# Single edits to a nanobody against an archaeal KEOPS subunit

The target is a subunit of the archaeal KEOPS complex, or possibly one domain of it.

Target sequence: MKVRCKIWIDCSTPEHAAIINRAVSIDNERYITSKPNGTFIEAEAEAESILSLLHTIDDFLSCVSLAKKSIEAAEK

Starting nanobody, numbered sequentially along the chain: DVQLQASGGGSVQAGGSLRLSCVASQNIYSFNFLGWYRQVPGSQRERVALIHKDDTDYAGSVEGRFTISRDNAKNSIYLQMNNLKPEDSAVYYCRATGSGSYWGQGTQVTVSS

Predicted structure:
């Protein structure tokens, strides 16, 4: 079985999308890639099972969420 | 190439505490994310705690019991584990993510009833 997912995250501003994407970009040891596009982060993930895909996405979204918290704290 | 050395595991009774340490061979302040993950044999590695700058995030099963921290001067990441439960038994791995992703070799935590 092979499963694939595409995710669009609206970061409200292009600056936030770029900053968050730079923070979460990881090469070679992930089954997910991401890039900024306007106010969005576009991510693609694939795995050989639904459970593996869910774990990959959960880890990615946790990193995005934490990076977003850090930006909001700095812009207080 | 970054090397991470995890330590501090061991055996403890339920309700006990342990403190895990992870020492990096390079400055950790250059990484975007530092974290701890754990794995039970036969299962996928699960995220336990993340830190980015001064912000932290925890898995629901450990929130309120575990605390991740960093000491940039010592190139070290810590996980304070309090009120340990048998379900916390696993191999714990530290991770550093930035321009690449690096994993420690793991340290065994065993919590007995």
């Amino acid at each position: 079985m092979k499963v694939r997912c595409k995710i669009w995250i609206d970061c409200s501003t292009p600056e936030h999308a770029a900053i968050i994407n730079r923070a979460v970009s990881i090469d070679n040891e992930r089954y997910i890639t991401s890039k900024p596009n306007g106010t969005f982060i576009e991510a693609e993930a694939e795995a050989e099972s639904i459970l593996s895909l869910l774990h990959t996405i959960d880890d990615f979204l946790s990193c995005v969420s934490l990076a977003k918290k850090s930006i909001e704290a700095a812009e207080k | 190439d970054v090397q991470l050395q995890a330590s501090g595991g061991g055996s403890v009774q339920a309700g006990g505490s342990l403190r895990l340490s992870c020492v990096a061979s390079q400055n950790i302040y250059s990484f975007n994310f530092l974290g701890w993950y754990r794995q039970v044999p036969g299962s996928q590695r699960e995220r336990v705690a993340l830190i980015h700058k001064d912000d932290t995030d925890y898995a629901g099963s450990v929130e309120g019991r575990f605390t991740i921290s960093r000491d940039n001067a010592k190139n070290s990441i810590y996980l304070q584990m309090n009120n340990l439960k048998p379900e916390d038994s696993a191999v714990y791995y530290c991770r550093a993510t930035g321009s690449g992703s690096y994993w420690g070799q793991g340290t065994q935590v065993t919590v007995s009833s």

All structures here are computer models, and every effect on binding is predicted from them rather than measured.

## 1. F33Y

The first candidate adds a hydroxyl to the nanobody's Phe33, a CDR1 residue resting against the target's Ala23, Val24, Cys63 and Leu66. The edit is computed to be unfavorable, and the starting sequence remains the working design. The variant cannot be placed reliably on the target. A likely reason is that this largely nonpolar patch offers a buried hydroxyl little room and no good partner.

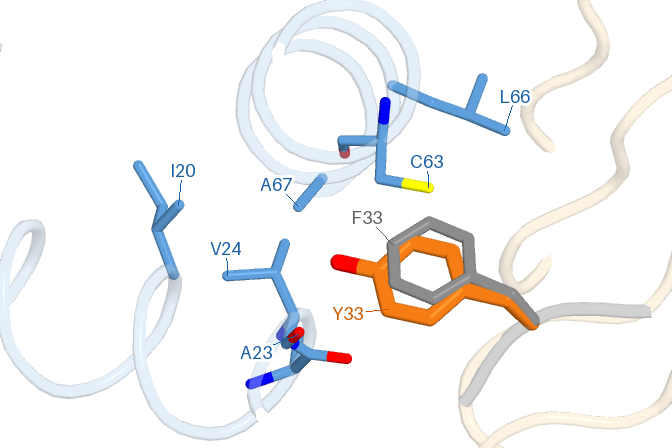
F33Y, laid onto the earlier design's pose near Ala23, Val24, Cys63 and Leu66, with the old side chain gray, the new one orange and target residues blue. These views use one predicted model apiece and draw its polar contacts as dashes; some don't hold up in repeat predictions, and the text doesn't count them.

## 2. N32Y

Next door in CDR1, Asn32 touches the target's Ala23 and hydrogen-bonds to its backbone. With tyrosine here, the candidate comes out behind in the prediction. No dependable binding arrangement emerges, perhaps because a long aromatic side chain cannot reproduce the amide's short-range bond.

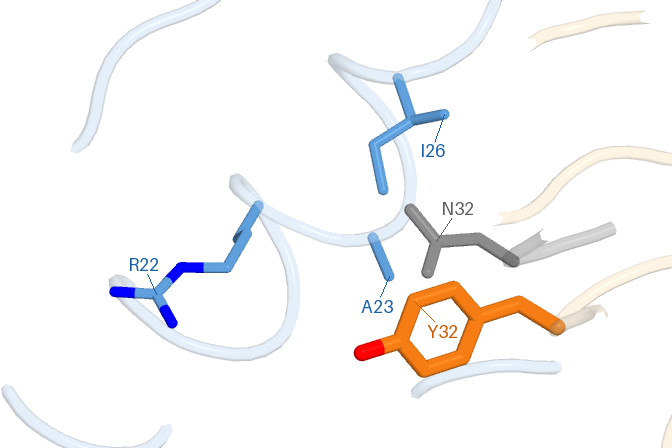
N32Y beside the target's Arg22, Ala23 and Ile26.

## 3. Y102F

This edit removes the hydroxyl from Tyr102, a CDR3 residue with no consistent target contact. The prediction is essentially unchanged, and tyrosine stays. Phe102 likewise makes no lasting contact, which suggests the hydroxyl contributes little. Elsewhere, the nanobody's Asp57 loses touch with the target's Leu66 at no evident cost.

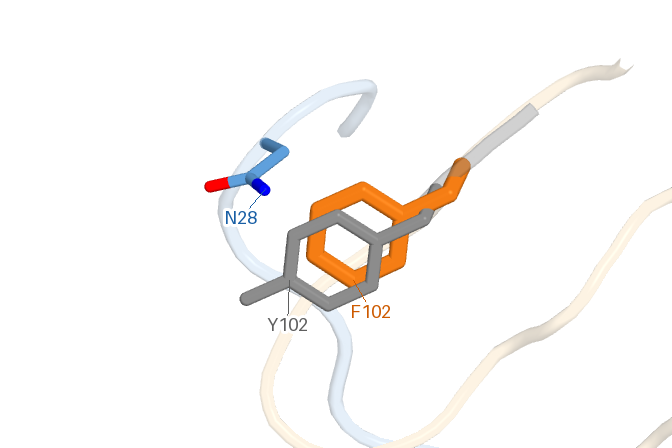
Y102F with the target's Asn28.

## 4. G98N

Gly98 in CDR3, which only grazes the target's Ser25, becomes asparagine. This is computed to be unfavorable and is set aside. The variant's position on the target is uncertain, and the faint original contact does not explain the loss.

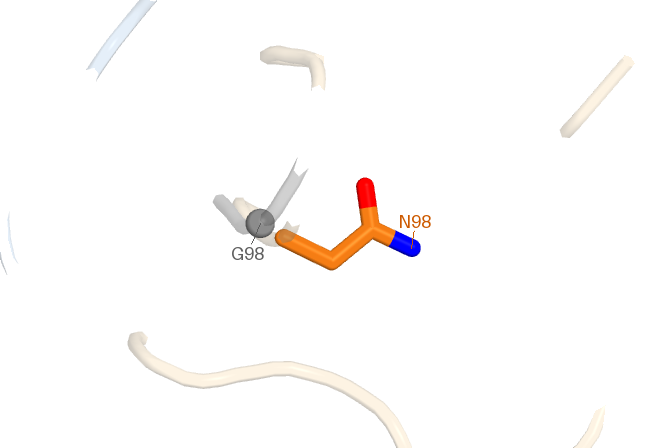
G98N, with no target residue close enough to be drawn.

## 5. L50Y

Leu50 in CDR2 lies against the target's helical residues Ser62 and Leu66. Replacing it with tyrosine puts the candidate behind in the prediction, so leucine stays. The models give no trustworthy placement. Leucine's compact, branched side chain probably fits this helix face better than a longer, rigid ring with a polar tip.

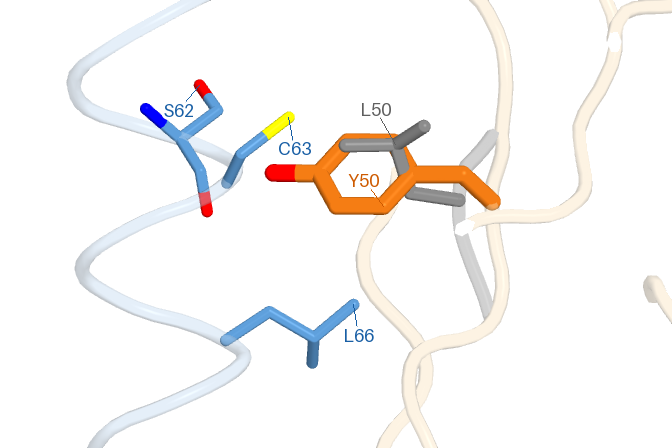
L50Y, laid onto the earlier design's pose near the target's Ser62, Cys63 and Leu66.

## 6. T97M

In CDR3, Thr97 touches Ile26 in a target loop and is exchanged for methionine. The edit is computed to be favorable, and this candidate becomes the working design. Met97 keeps the same partner, and its flexible, nonpolar side chain plausibly covers isoleucine better than a short, polar threonine. The gain comes despite two losses in CDR2: His52 leaves the target's Ala67, and Asp55 gives up its hydrogen bond to the Ser70 side chain.

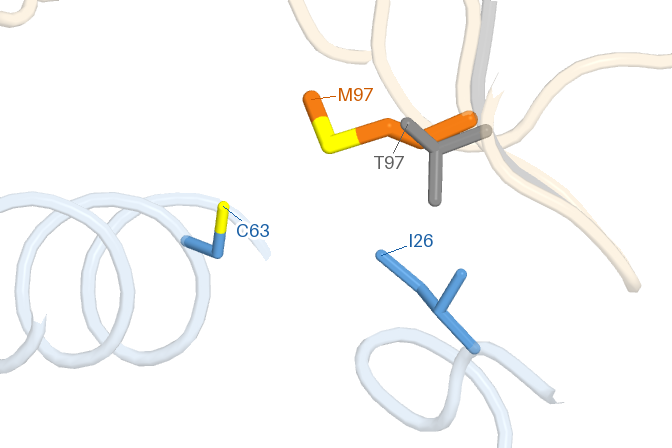
T97M with the target's Ile26 and Cys63.

## 7. N32F

With Met97 in place, phenylalanine replaces Asn32, the CDR1 residue bonded to the backbone of the target's Ala23. The candidate comes out far behind in the prediction. It has no well-defined position on the target. Phenylalanine cannot donate a side-chain hydrogen bond, and its added nonpolar surface apparently offers no substitute.

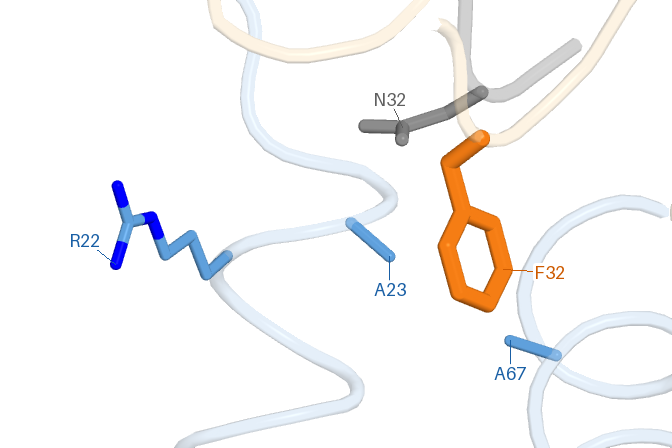
N32F near the target's Arg22, Ala23 and Ala67.

## 8. F33Y

Tyrosine is tried again at position 33, now alongside Met97, where phenylalanine contacts the target's Ala23, Val24, Cys63 and Leu66. Here the edit is computed to be strongly unfavorable. Placement is once more unreliable. Seeing this in both backgrounds strengthens the inference that the patch suits a ring without a hydroxyl.

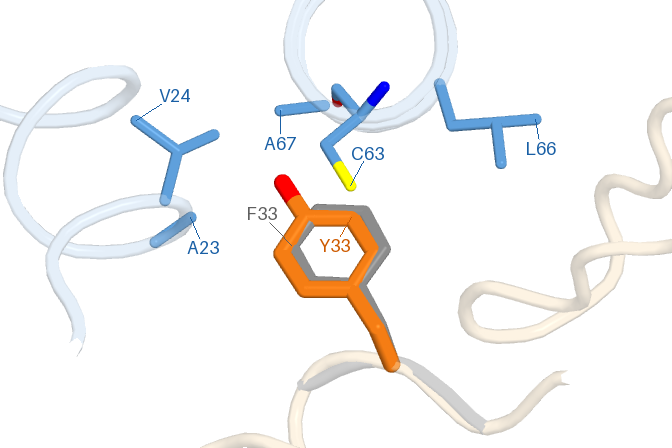
F33Y, laid onto the earlier design's pose among the target's Ala23, Val24, Cys63, Leu66 and Ala67.

## 9. N32M

Methionine, unbranched and flexible, takes the place of Asn32 and its hydrogen bond to the target's Ala23. The prediction puts this candidate well behind the working design, by a large margin. No convincing complex results. Since a pliable chain fares poorly too, ring rigidity alone seems unlikely to explain the earlier results here.

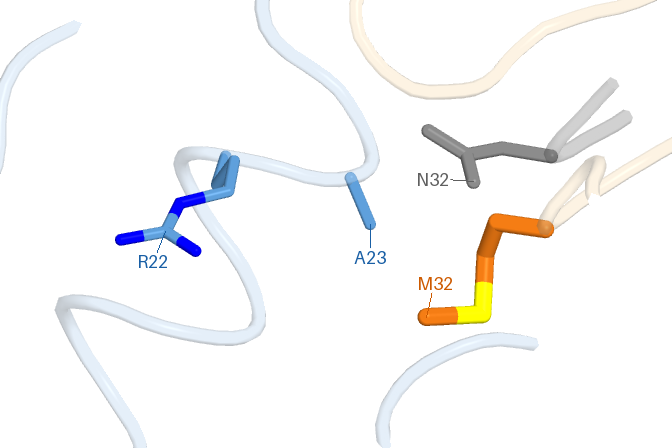
N32M beside the target's Arg22 and Ala23.

## 10. N32D

Aspartate keeps the shape of Asn32, which meets the target at Ala23, but trades the amide for a negative carboxylate. The edit is computed to be unfavorable, and asparagine is retained. Asp32 holds no stable target contact, although the framework's Gln44 picks up contact with the target's His55. Asparagine probably donates its hydrogen bond to a backbone carbonyl, which charged aspartate cannot do, so matching the size is not enough.

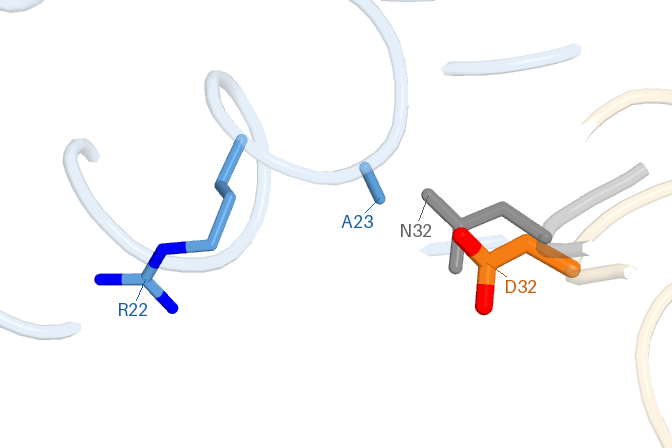
N32D beside the target's Arg22 and Ala23.

## 11. D55F

Asp55 in CDR2, whose remaining contact is with the target's Lys69, changes to phenylalanine. This candidate comes out ahead in the prediction and becomes the working design. Phe55 lies across Lys69, Ser70 and Ala73, and the ring likely gains by covering the lysine's hydrocarbon stem and the small helical residues beside it. Elsewhere, the nanobody's Arg47 loses a hydrogen bond to the target's Ser62, and its Arg95 loses a salt bridge to Glu29.

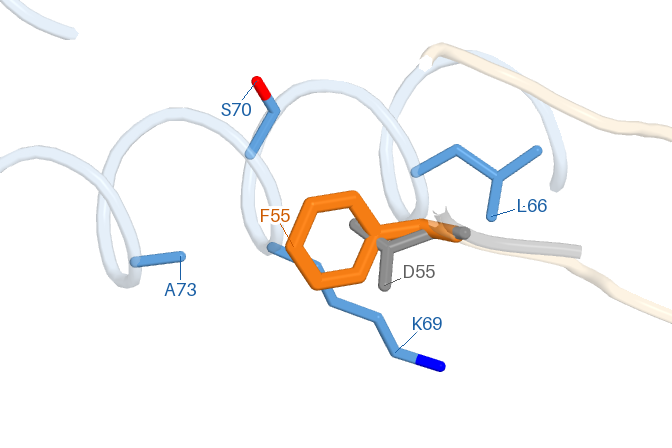
D55F with the target's Leu66, Lys69, Ser70 and Ala73.

## 12. G98R

Arginine replaces Gly98 in CDR3, which in the working design just brushes the target's Ile26. The edit is computed to be neutral and is not kept. Arg98 finds no regular partner. Its tolerance argues against simple crowding at this position, although asparagine was tested in a different background.

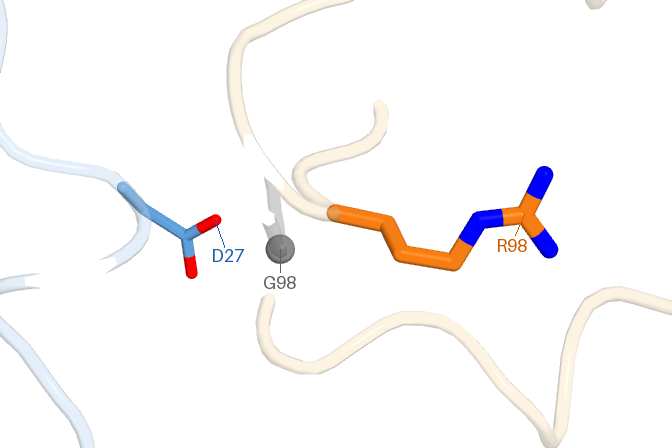
G98R near the target's Asp27.

## 13. S99R

The neighboring Ser99, without a consistent target contact, is also changed to arginine. The candidate comes out level in the prediction, so serine remains. Arg99 only skims the target's Ile26 and forms no salt bridge, presumably leaving its charge in solvent.

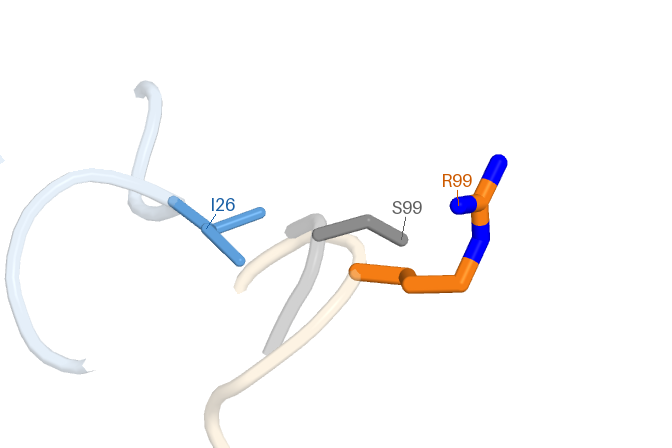
S99R with the target's Ile26.

## 14. G100N

Gly100 in CDR3 has no lasting contact with the target, and this edit gives it an asparagine side chain. It is computed to be favorable and joins Met97 and Phe55 in the working design. Asn100 now rests against the target's Asn28. A modest polar side chain may suit this polar loop, and replacing glycine may also steady CDR3.

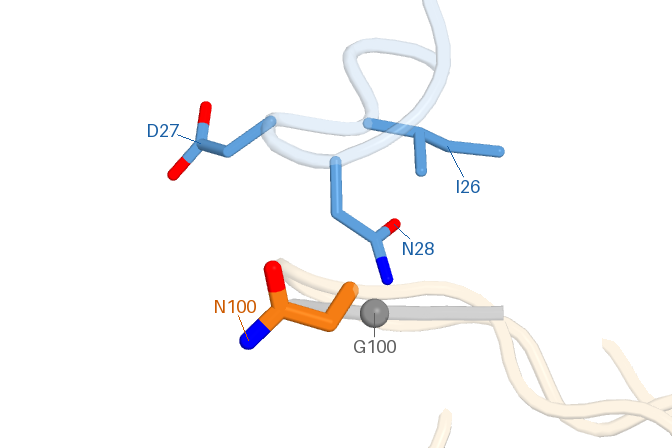
G100N alongside the target's Ile26, Asp27 and Asn28.

## 15. K53G

Lys53 in CDR2 hydrogen-bonds to the target's Ser70, and glycine removes its side chain altogether. The prediction hardly moves, and lysine is kept. Gly53 makes no persistent contact, so the bond appears dispensable, perhaps because water can satisfy both partners about as well.

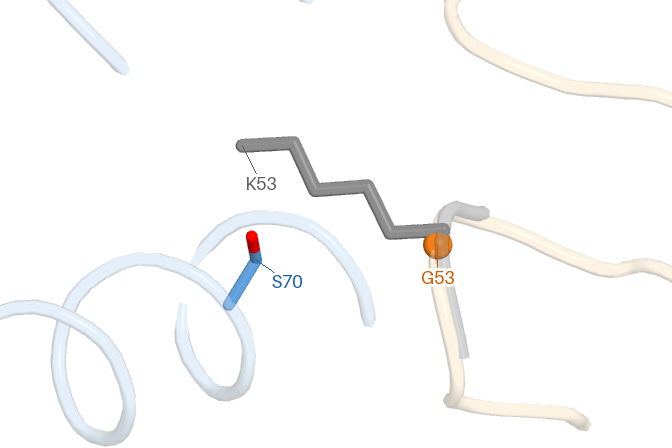
K53G with the target's Ser70.

## 16. S101F

Phenylalanine replaces Ser101 in CDR3. The serine touches the target's Ile26 and Glu29, hydrogen-bonds to Glu29, and uses its own backbone to bond to Asn28. The candidate falls far behind in the prediction and is dropped. Phe101 retains only its contact with Glu29, without either hydrogen bond. The ring lacks serine's hydroxyl, and its bulk probably pushes the backbone away from the target loop.

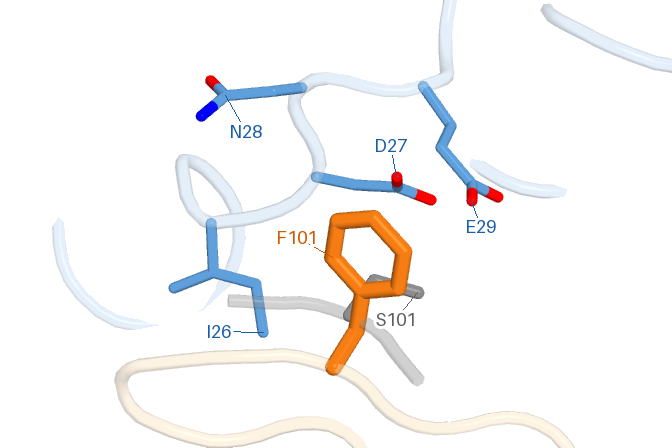
S101F with the target's Ile26, Asp27, Asn28 and Glu29.

## 17. N32I

Isoleucine, similar in length to asparagine but branched and nonpolar, replaces Asn32 and its bond to the backbone of the target's Ala23. The edit is computed to be strongly unfavorable. The variant cannot be positioned with confidence. As with the other replacements here, the likely problem is the absence of a short, correctly placed hydrogen-bond donor.

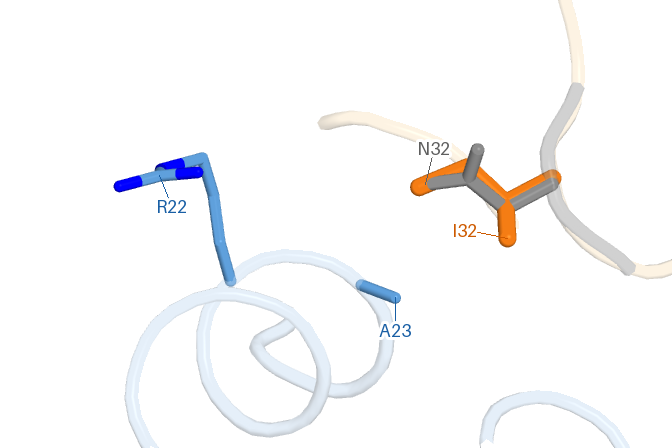
N32I, laid onto the earlier design's pose near the target's Arg22 and Ala23.

## 18. G98R

Arginine returns at position 98, this time with Asn100 present and the glycine lightly touching the target's Ser25 and Ile26. The candidate comes out even with the working design in the prediction, and glycine stays. Arg98 makes the same glancing contacts, apparently gaining nothing from its length or charge.

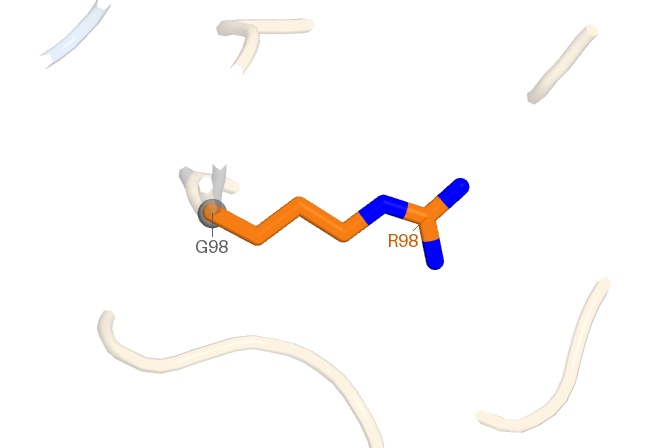
G98R, with no target residue near enough to be drawn.

## The resulting design and what the predictions favor

The best design carries T97M, D55F and G100N. It comes out far ahead of the starting nanobody in the prediction, although its modelled interface is only moderately confident.

Final sequence: DVQLQASGGGSVQAGGSLRLSCVASQNIYSFNFLGWYRQVPGSQRERVALIHKDFTDYAGSVEGRFTISRDNAKNSIYLQMNNLKPEDSAVYYCRAMGSNSYWGQGTQVTVSS

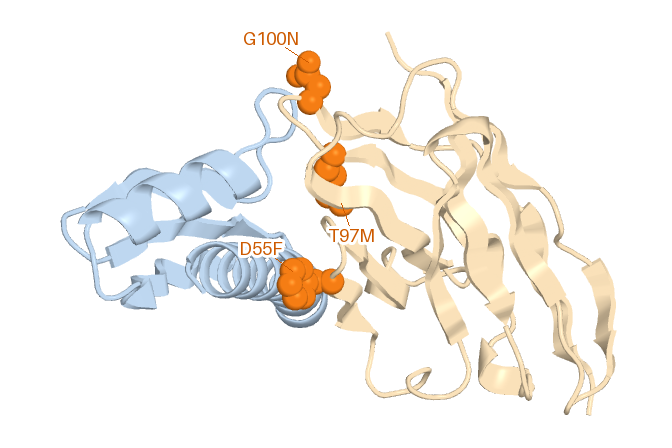
The whole final complex, with the target pale blue, the nanobody pale orange and the side chains that differ from the start as orange spheres.

On the target's helices, the predictions favor well-fitted nonpolar side chains: Phe33 against Val24, Cys63 and Leu66, Leu50 against Ser62 and Leu66, and Phe55 across Lys69, Ser70 and Ala73. Beside these, they favor a small amide at nanobody position 32, bonded to the Ala23 backbone.

Along the target loop from Ile26 to Glu29, they favor mixed chemistry in CDR3: nonpolar Met97 on Ile26, polar Asn100 against Asn28, and small Ser101 bonding to Asn28 and Glu29. The final model also pairs the nanobody's Arg47 with Asp58, its Tyr37 with Asp59, its Arg95 with Asp59 and again Glu29, and its Trp103 with Glu29. These positions were never edited, so their individual importance is untested.

The predictions argue against tyrosine at nanobody positions 33 and 50, aromatic, aliphatic or acidic replacements for Asn32, a bulky ring at 101 and, in the one background tested, asparagine at 98. Arginine at 98 or 99, removal of the Lys53 side chain and loss of the Tyr102 hydroxyl make little computed difference. The predicted gains come from giving lightly engaged positions a side chain suited to the neighboring surface, while preserving the close fits at 32, 33, 50 and 101.